The starting design was a 69-residue minibinder directed at a DUF4019 domain-containing protein from Loktanella.

Target: MVSRISLHQRLTPWLLATAFGAATLAPVRAQDTPQIEQSYATALIRDALLAVNHANWTGNYTTLRDYASDAFHDANTATDLSIRLQRVRDERLDLLPVMSVEPVLQRSDVSLDQRIIRLSGYFPLQPRSITFDLEFVREDDRWLIYGLAVGAFETPPRAPAPAAQVDTPAAQD

Starting design: PLFPWVFINFSPQDVIEAVLDYLAAYSGDDDPPDDRLVFRLDGDELTLDGDDYTLRVRRVGNGLIATLT

Co-folded model of the target and the binder:
Amino acid sequence: MVSRISLHQRLTPWLLATAFGAATLAPVRAQDTPQIEQSYATALIRDALLAVNHANWTGNYTTLRDYASDAFHDANTATDLSIRLQRVRDERLDLLPVMSVEPVLQRSDVSLDQRIIRLSGYFPLQPRSITFDLEFVREDDRWLIYGLAVGAFETPPRAPAPAAQVDTPAAQD
Amino acid sequence: PLFPWVFINFSPQDVIEAVLDYLAAYSGDDDPPDDRLVFRLDGDELTLDGDDYTLRVRRVGNGLIATLT
């Protein structure tokens, strides 16, 4: 059986329907849709990715497992994490560079009850950008890892640039 | 082709959406994707064929590996 899925059609209808559905029927209150500050979202993302990086560097996946939510902990043994994250080690993907650039956020969603956050996007790096998709749940006044996805893609090459492509030295003042 | 993407505690639909979002961003100066995505399920492996790529999503234990070629 063959099914056809249009990328454009699949993404667009879901986004539009979500955006239109809630605003017109309720009396105005102080906050209709919960949001997360971008600086805090970036901190959560970097914290999760560095926890993965530390586990891969040390071979210790118990700390990563225990750092995460109860559901993540119960679904994944330390051995499971070691096996799954082997691909990141085999590709020699160092996650530390996420600390040196700002991410491009493609999704930043907070549930209406403020118990789930979904953050996805990428860190633009050369020669490879680092992708992430992270889900956090609220436990004991903390946002803890529930879903963890990490990968990379080769950043599209740009034409060779003259020496003056970066911000001009005037910004160095 | 690039690294397998490692997804832990995500559904296959979540994986497909994440990779399709990447593909849209990666080809940002192209026309909108056409309807040539062909979608096939064979056991534990889901395959989507596009113009210049094949996405395979395979269950491995309690996780998913997405491979783009």

The binder's first strand paired with a target strand, forming backbone hydrogen bonds from binder Val6 and Ile8 to target Val150 and Leu148. Binder Ile8 also reached the target's helices at Phe72, Leu81, Arg84 and Leu85, while the binder's first helix lay by target Phe153 and Pro156. All structures and effects on binding were computed, and none was tested experimentally.

## Step 1: positions 10, 24 and 25

The binder received leucine in place of Phe10, leucine in place of Ala24 and proline in place of Ala25. Phe10 had rested against target Arg118, Asp133 and Gly147 to Ala149; neither alanine had a steady contact.

The variant's predicted hold was looser than the starting design's, and it was not carried forward. No reliable pose emerged. Losing the ring or putting proline into a helix could each have been responsible.

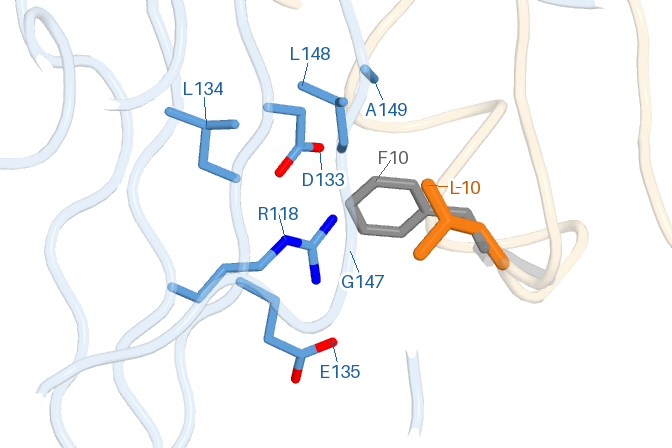
Leucine in place of Phe10, overlaid on the earlier pose near target Arg118, Asp133 and Ala149, with the old side chain gray, the new orange and target residues blue. Only one of the repeated predictions is pictured each time, with dashes for its possible hydrogen bonds; only those that persist from model to model count as bonds in the text.

## Step 2: positions 2 and 4

Aspartate went in place of Leu2, which had touched target Phe153, and phenylalanine in place of Pro4, which had touched target Arg87 and Glu91.

All told, the variant was predicted to bind more strongly, and it became the working design. In a shifted pose, Asp2 only grazed the target, but Phe4 added target Val88 and Gly151 and a backbone hydrogen bond with Ala152. Unlike proline, phenylalanine has a backbone NH, which plausibly extended the strand pairing, though the substitutions were not tested separately.

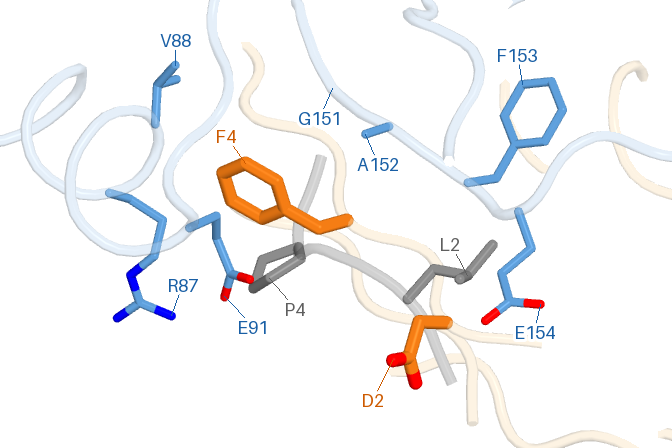
Phenylalanine in place of Pro4 and aspartate in place of Leu2, near target Arg87, Val88, Ala152 and Phe153.

## Step 3: positions 10 and 65

Tryptophan went in place of Phe10, which lay against target Asp133 and Gly147 to Ala149, and valine in place of Ile65, which brushed target Arg87.

The modeled variant engaged the target less strongly than the working design and was dropped. Its placement was uncertain. With step 1, this hinted that position 10 suited phenylalanine's size, although both steps carried other substitutions.

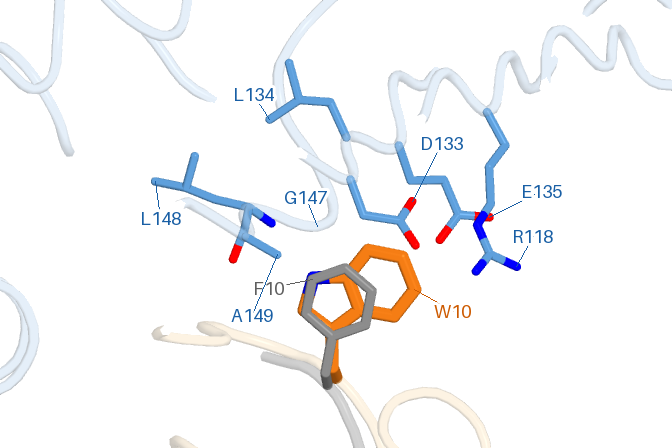
Tryptophan in place of Phe10, near target Asp133, Gly147 and Ala149.

## Step 4: positions 9, 22 and 58

This step put histidine in place of Asn9, leucine in place of Tyr22 and asparagine in place of Arg58. Asn9 had hydrogen-bonded to target Tyr146's backbone, Tyr22 had touched target Phe153, and Arg58 had no steady partner.

The variant was expected to bind about as well as the working design, which stayed. His9 kept the hydrogen bond and added target Ala71 and Phe72, while Leu22 touched target Thr131 and Phe153. The extra contacts brought no evident benefit.

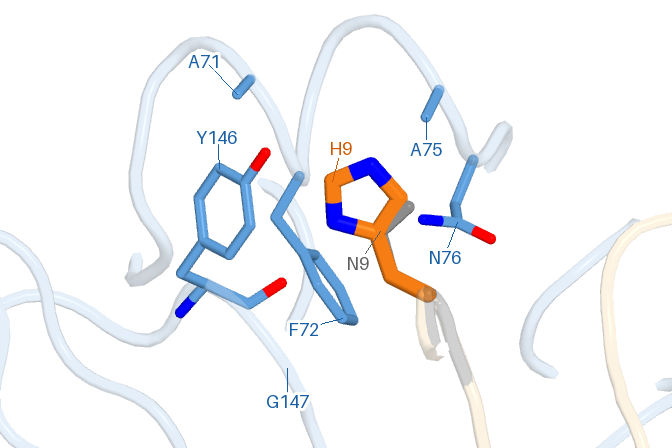
Histidine in place of Asn9, near target Ala71, Phe72 and Tyr146.

## Step 5: position 3

Leucine went in place of Phe3, which leaned on target Phe153.

By prediction, the variant bound about as avidly as the working design and was not adopted. The pose shifted but Leu3 kept the contact, suggesting that no aromatic ring was needed.

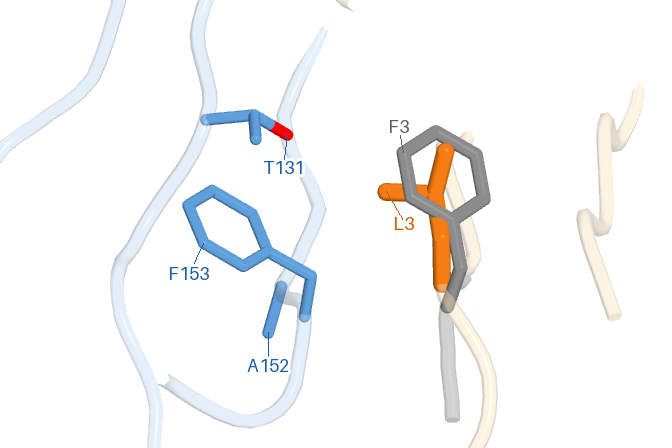
Leucine in place of Phe3, near target Ala152 and Phe153.

## Step 6: positions 3, 64 and 67

Leucine again went in place of Phe3, beside target Phe153, now with histidine in place of Leu64 and glutamate in place of Thr67, neither previously in steady contact.

Judged against the working design, the predicted hold was firmer, and all three were kept. Glu67 formed a salt bridge with target Arg87, while His64 found no partner. Since Leu3 alone had been neutral, the charge pair was the likeliest explanation, though not an isolated one.

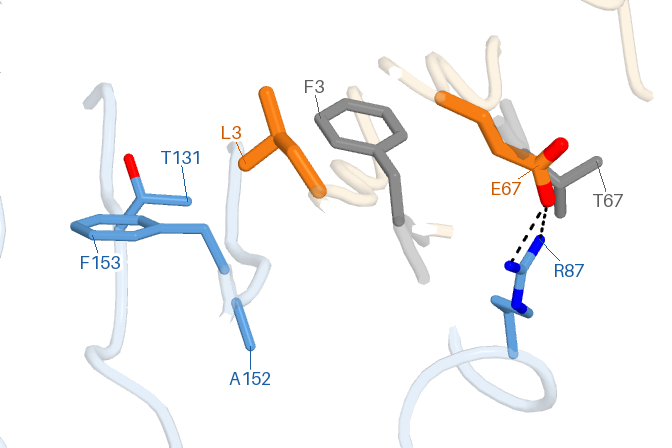
Leucine in place of Phe3 and glutamate in place of Thr67, near target Phe153 and Arg87.

## Step 7: positions 5, 18 and 21

Methionine went in place of Trp5, arginine in place of Ala18 and glutamate in place of Asp21. Trp5 had hydrogen-bonded to target Thr131 and touched Val150 and Gly151. Ala18 had skimmed target Arg118 and Asp133, and Asp21 target Arg107.

Overall, computed binding was stronger, making this the working design. Flexible Met5 spread to target Phe132, Asp133 and Ala149. Arg18 formed a salt bridge with target Asp133 and hydrogen bonds to Gln106, Thr131 and the backbones of Gly121 and Phe132. Glu21 stayed peripheral. Better coverage of the target's sheet probably helped.

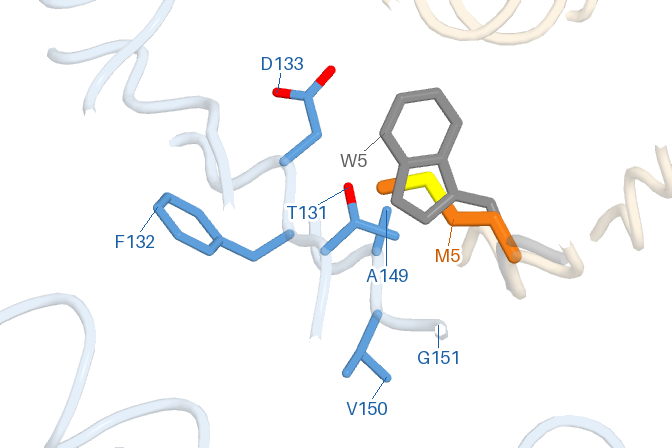
Methionine in place of Trp5, near target Thr131, Phe132 and Ala149.

## Step 8: position 63

Alanine went in place of Gly63, which had only slight contact with target Arg84.

The modeled variant engaged the target more strongly than the working design and replaced it. The added methyl group settled against Arg84, presumably filling a small gap, although binder Ile8 lost side-chain contact with target Leu148.

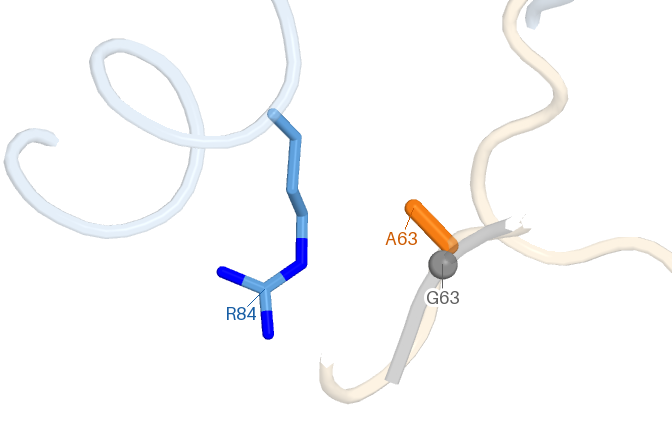
Alanine in place of Gly63, beside target Arg84.

## Step 9: position 60

Asparagine went in place of Val60, whose backbone hydrogen-bonded to target Arg84.

The variant was expected to bind about as well as the working design, so valine stayed. Asn60 merely brushed target Ile83 and Arg84, suggesting that the lost bond mattered little.

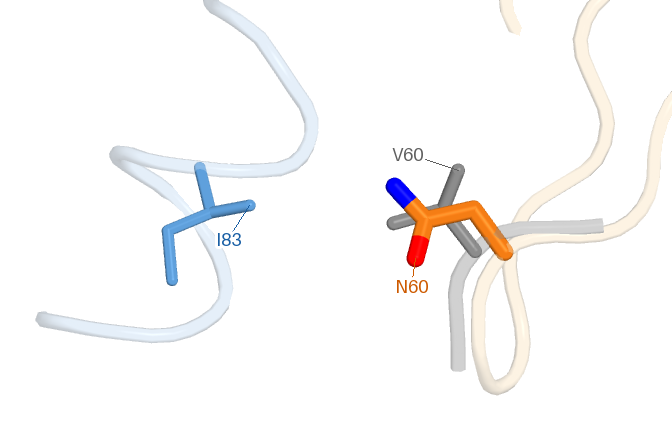
Asparagine in place of Val60, beside target Ile83.

## Step 10: positions 4 and 18

Leucine went in place of Phe4, which contacted target Arg87, Val88, Glu91, Leu93, Gly151 and Ala152. Histidine went in place of Arg18, with its hydrogen bonds around target Gln106 and Thr131.

Predicted avidity was about the same, and the working design stood. Leu4 touched less but retained the backbone bond with target Ala152, and His18 hydrogen-bonded to target Asp133. These interactions, plus a new salt bridge from binder Asp14 to target Arg118, may have sufficed.

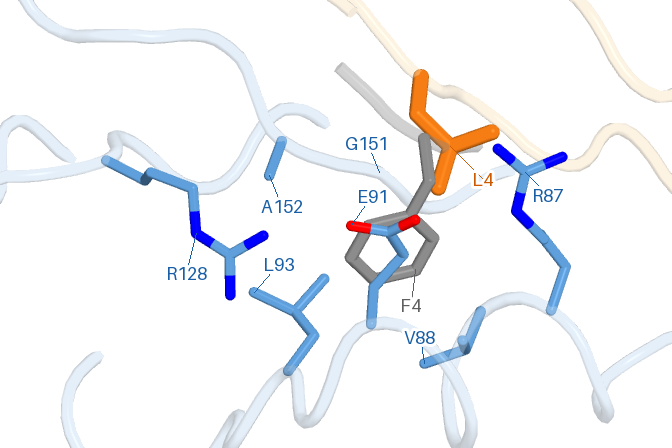
Leucine in place of Phe4, near target Arg87, Glu91 and Ala152.

## Step 11: positions 7, 21 and 61

Leucine went in place of Phe7, isoleucine in place of Glu21 and serine in place of Gly61. Phe7 had covered target Ala149; the other two had grazed target Arg107 and Arg84, respectively.

Against the working design, the predicted hold was far looser, and the variant was discarded. Leu7 still touched Ala149, Ile21 skimmed target Gln106 and Ser61 hydrogen-bonded to Arg84. Binder Met5 lost target Val150 and Gly151, and binder Arg18 came near the like charge of target Arg118. These changes did not single out a cause.

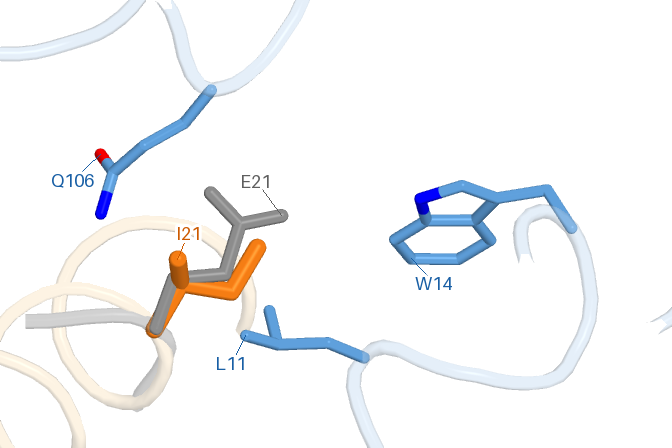
Isoleucine in place of Glu21, with the old binder overlaid on the new pose, near target Leu11, Trp14 and Gln106.

## Step 12: positions 7 and 8

Valine went in place of Phe7, over target Ala149, and arginine in place of Ile8, which nestled among target Phe72, Leu81, Arg84 and Leu85.

All told, predicted binding was much weaker, and neither substitution was kept. No dependable pose was found. Arginine probably suited this largely nonpolar pocket poorly, especially beside Arg84, but the loss of Phe7, shared with step 11, may also have mattered.

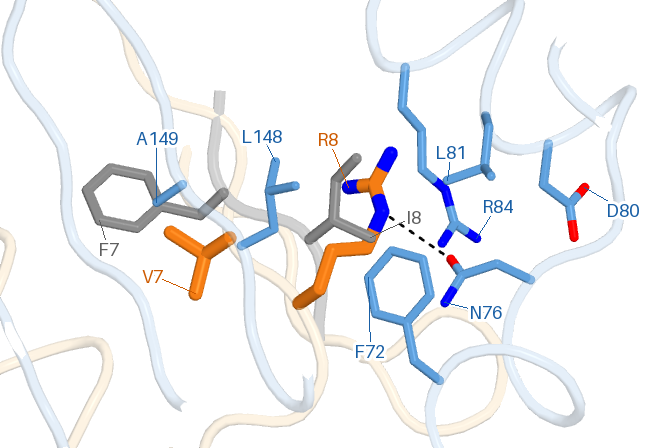
Arginine in place of Ile8 and valine in place of Phe7, near target Phe72, Leu81, Arg84 and Ala149.

## Step 13: positions 22 and 26

Alanine went in place of Tyr22 and arginine in place of Tyr26. Both tyrosines had touched target Phe153, and Tyr26 also Pro156.

The modeled variant engaged the target more strongly and became the working design. Arg26 kept both contacts and hydrogen-bonded to target Glu154's backbone. Ala22 made little contact, but binder Ala25 now met target Tyr122, and Glu21's backbone bonded to target Gln106. Less bulk may have let the helix sit closer.

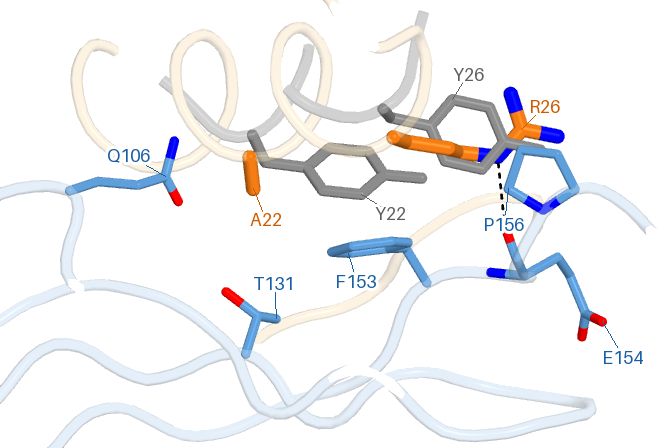
Arginine in place of Tyr26 and alanine in place of Tyr22, with the old binder overlaid on the new pose, near target Phe153, Glu154 and Pro156.

## Step 14: position 25

Valine went in place of Ala25, which rested against target Tyr122.

The variant was expected to bind less tightly than the working design, so alanine stayed. Val25 added target Phe153, but the hydrogen bonds from binder Glu21 and Arg26 disappeared. The branched side chain may have displaced the helix.

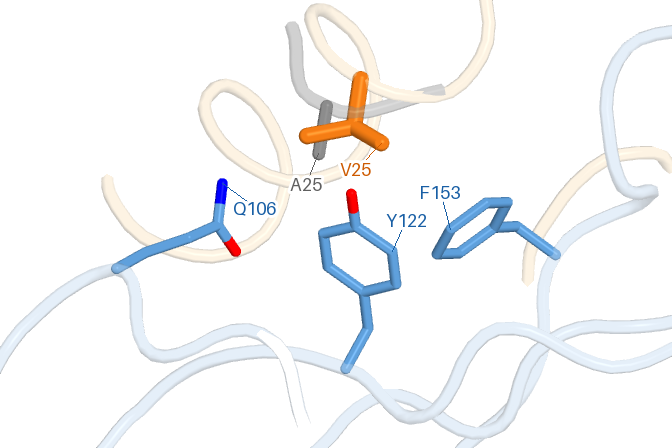
Valine in place of Ala25, near target Gln106, Tyr122 and Phe153.

## Step 15: position 3

Alanine went in place of Leu3, beside target Phe153.

The variant was predicted to bind less avidly than the working design and was set aside. Ala3 still touched Phe153, but the pose shifted and binder Arg18 lost target Gln106 and Ser120. A methyl group seemed too small where leucine and phenylalanine had both served.

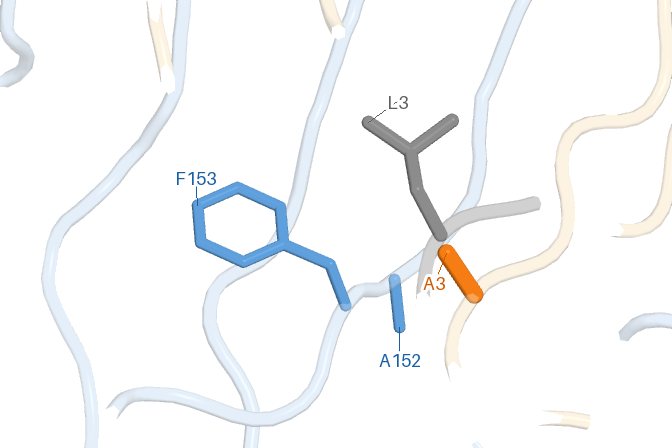
Alanine in place of Leu3, near target Ala152 and Phe153.

## The resulting design

The best design came from step 13 and combined the substitutions of steps 2, 6, 7, 8 and 13. It was predicted to bind far better than the start, with a confidently modeled interface.

Final design: PDLFMVFINFSPQDVIERVLEALAARSGDDDPPDDRLVFRLDGDELTLDGDDYTLRVRRVGNAHIAELT

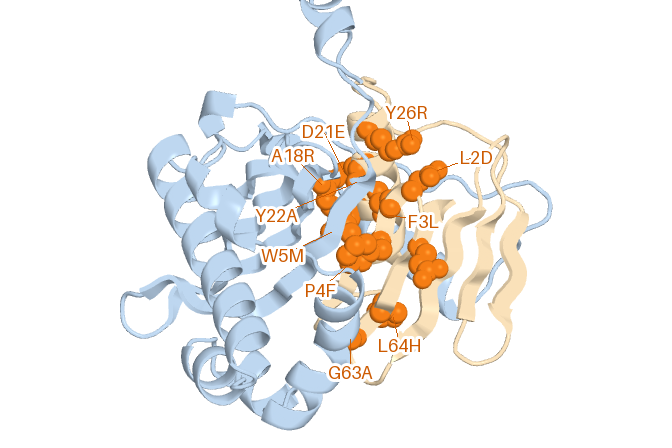
The final complex, with the target pale blue, the binder pale orange and side chains differing from the start as orange spheres.

The predictions favored a binder strand paired through positions 2, 4, 6 and 8 with target Glu154, Ala152, Val150 and Leu148. Along it they favored leucine or phenylalanine at 3 and 4, methionine at 5, isoleucine at 8 and phenylalanine at 7 and 10. Around it they favored arginine or histidine at 18 facing target Asp133, arginine at 26 by Glu154, glutamate at 67 facing Arg87, and alanine at 22, 25 and 63. Only the preferences at 3, 25 and 63 rested on single substitutions.

The clearest things to avoid were shrinking position 3 to alanine and enlarging 25 to valine. More tentatively, the predictions disfavored proline in the binder's strand or helix, a charge at 8, and replacing either Phe7 or Phe10.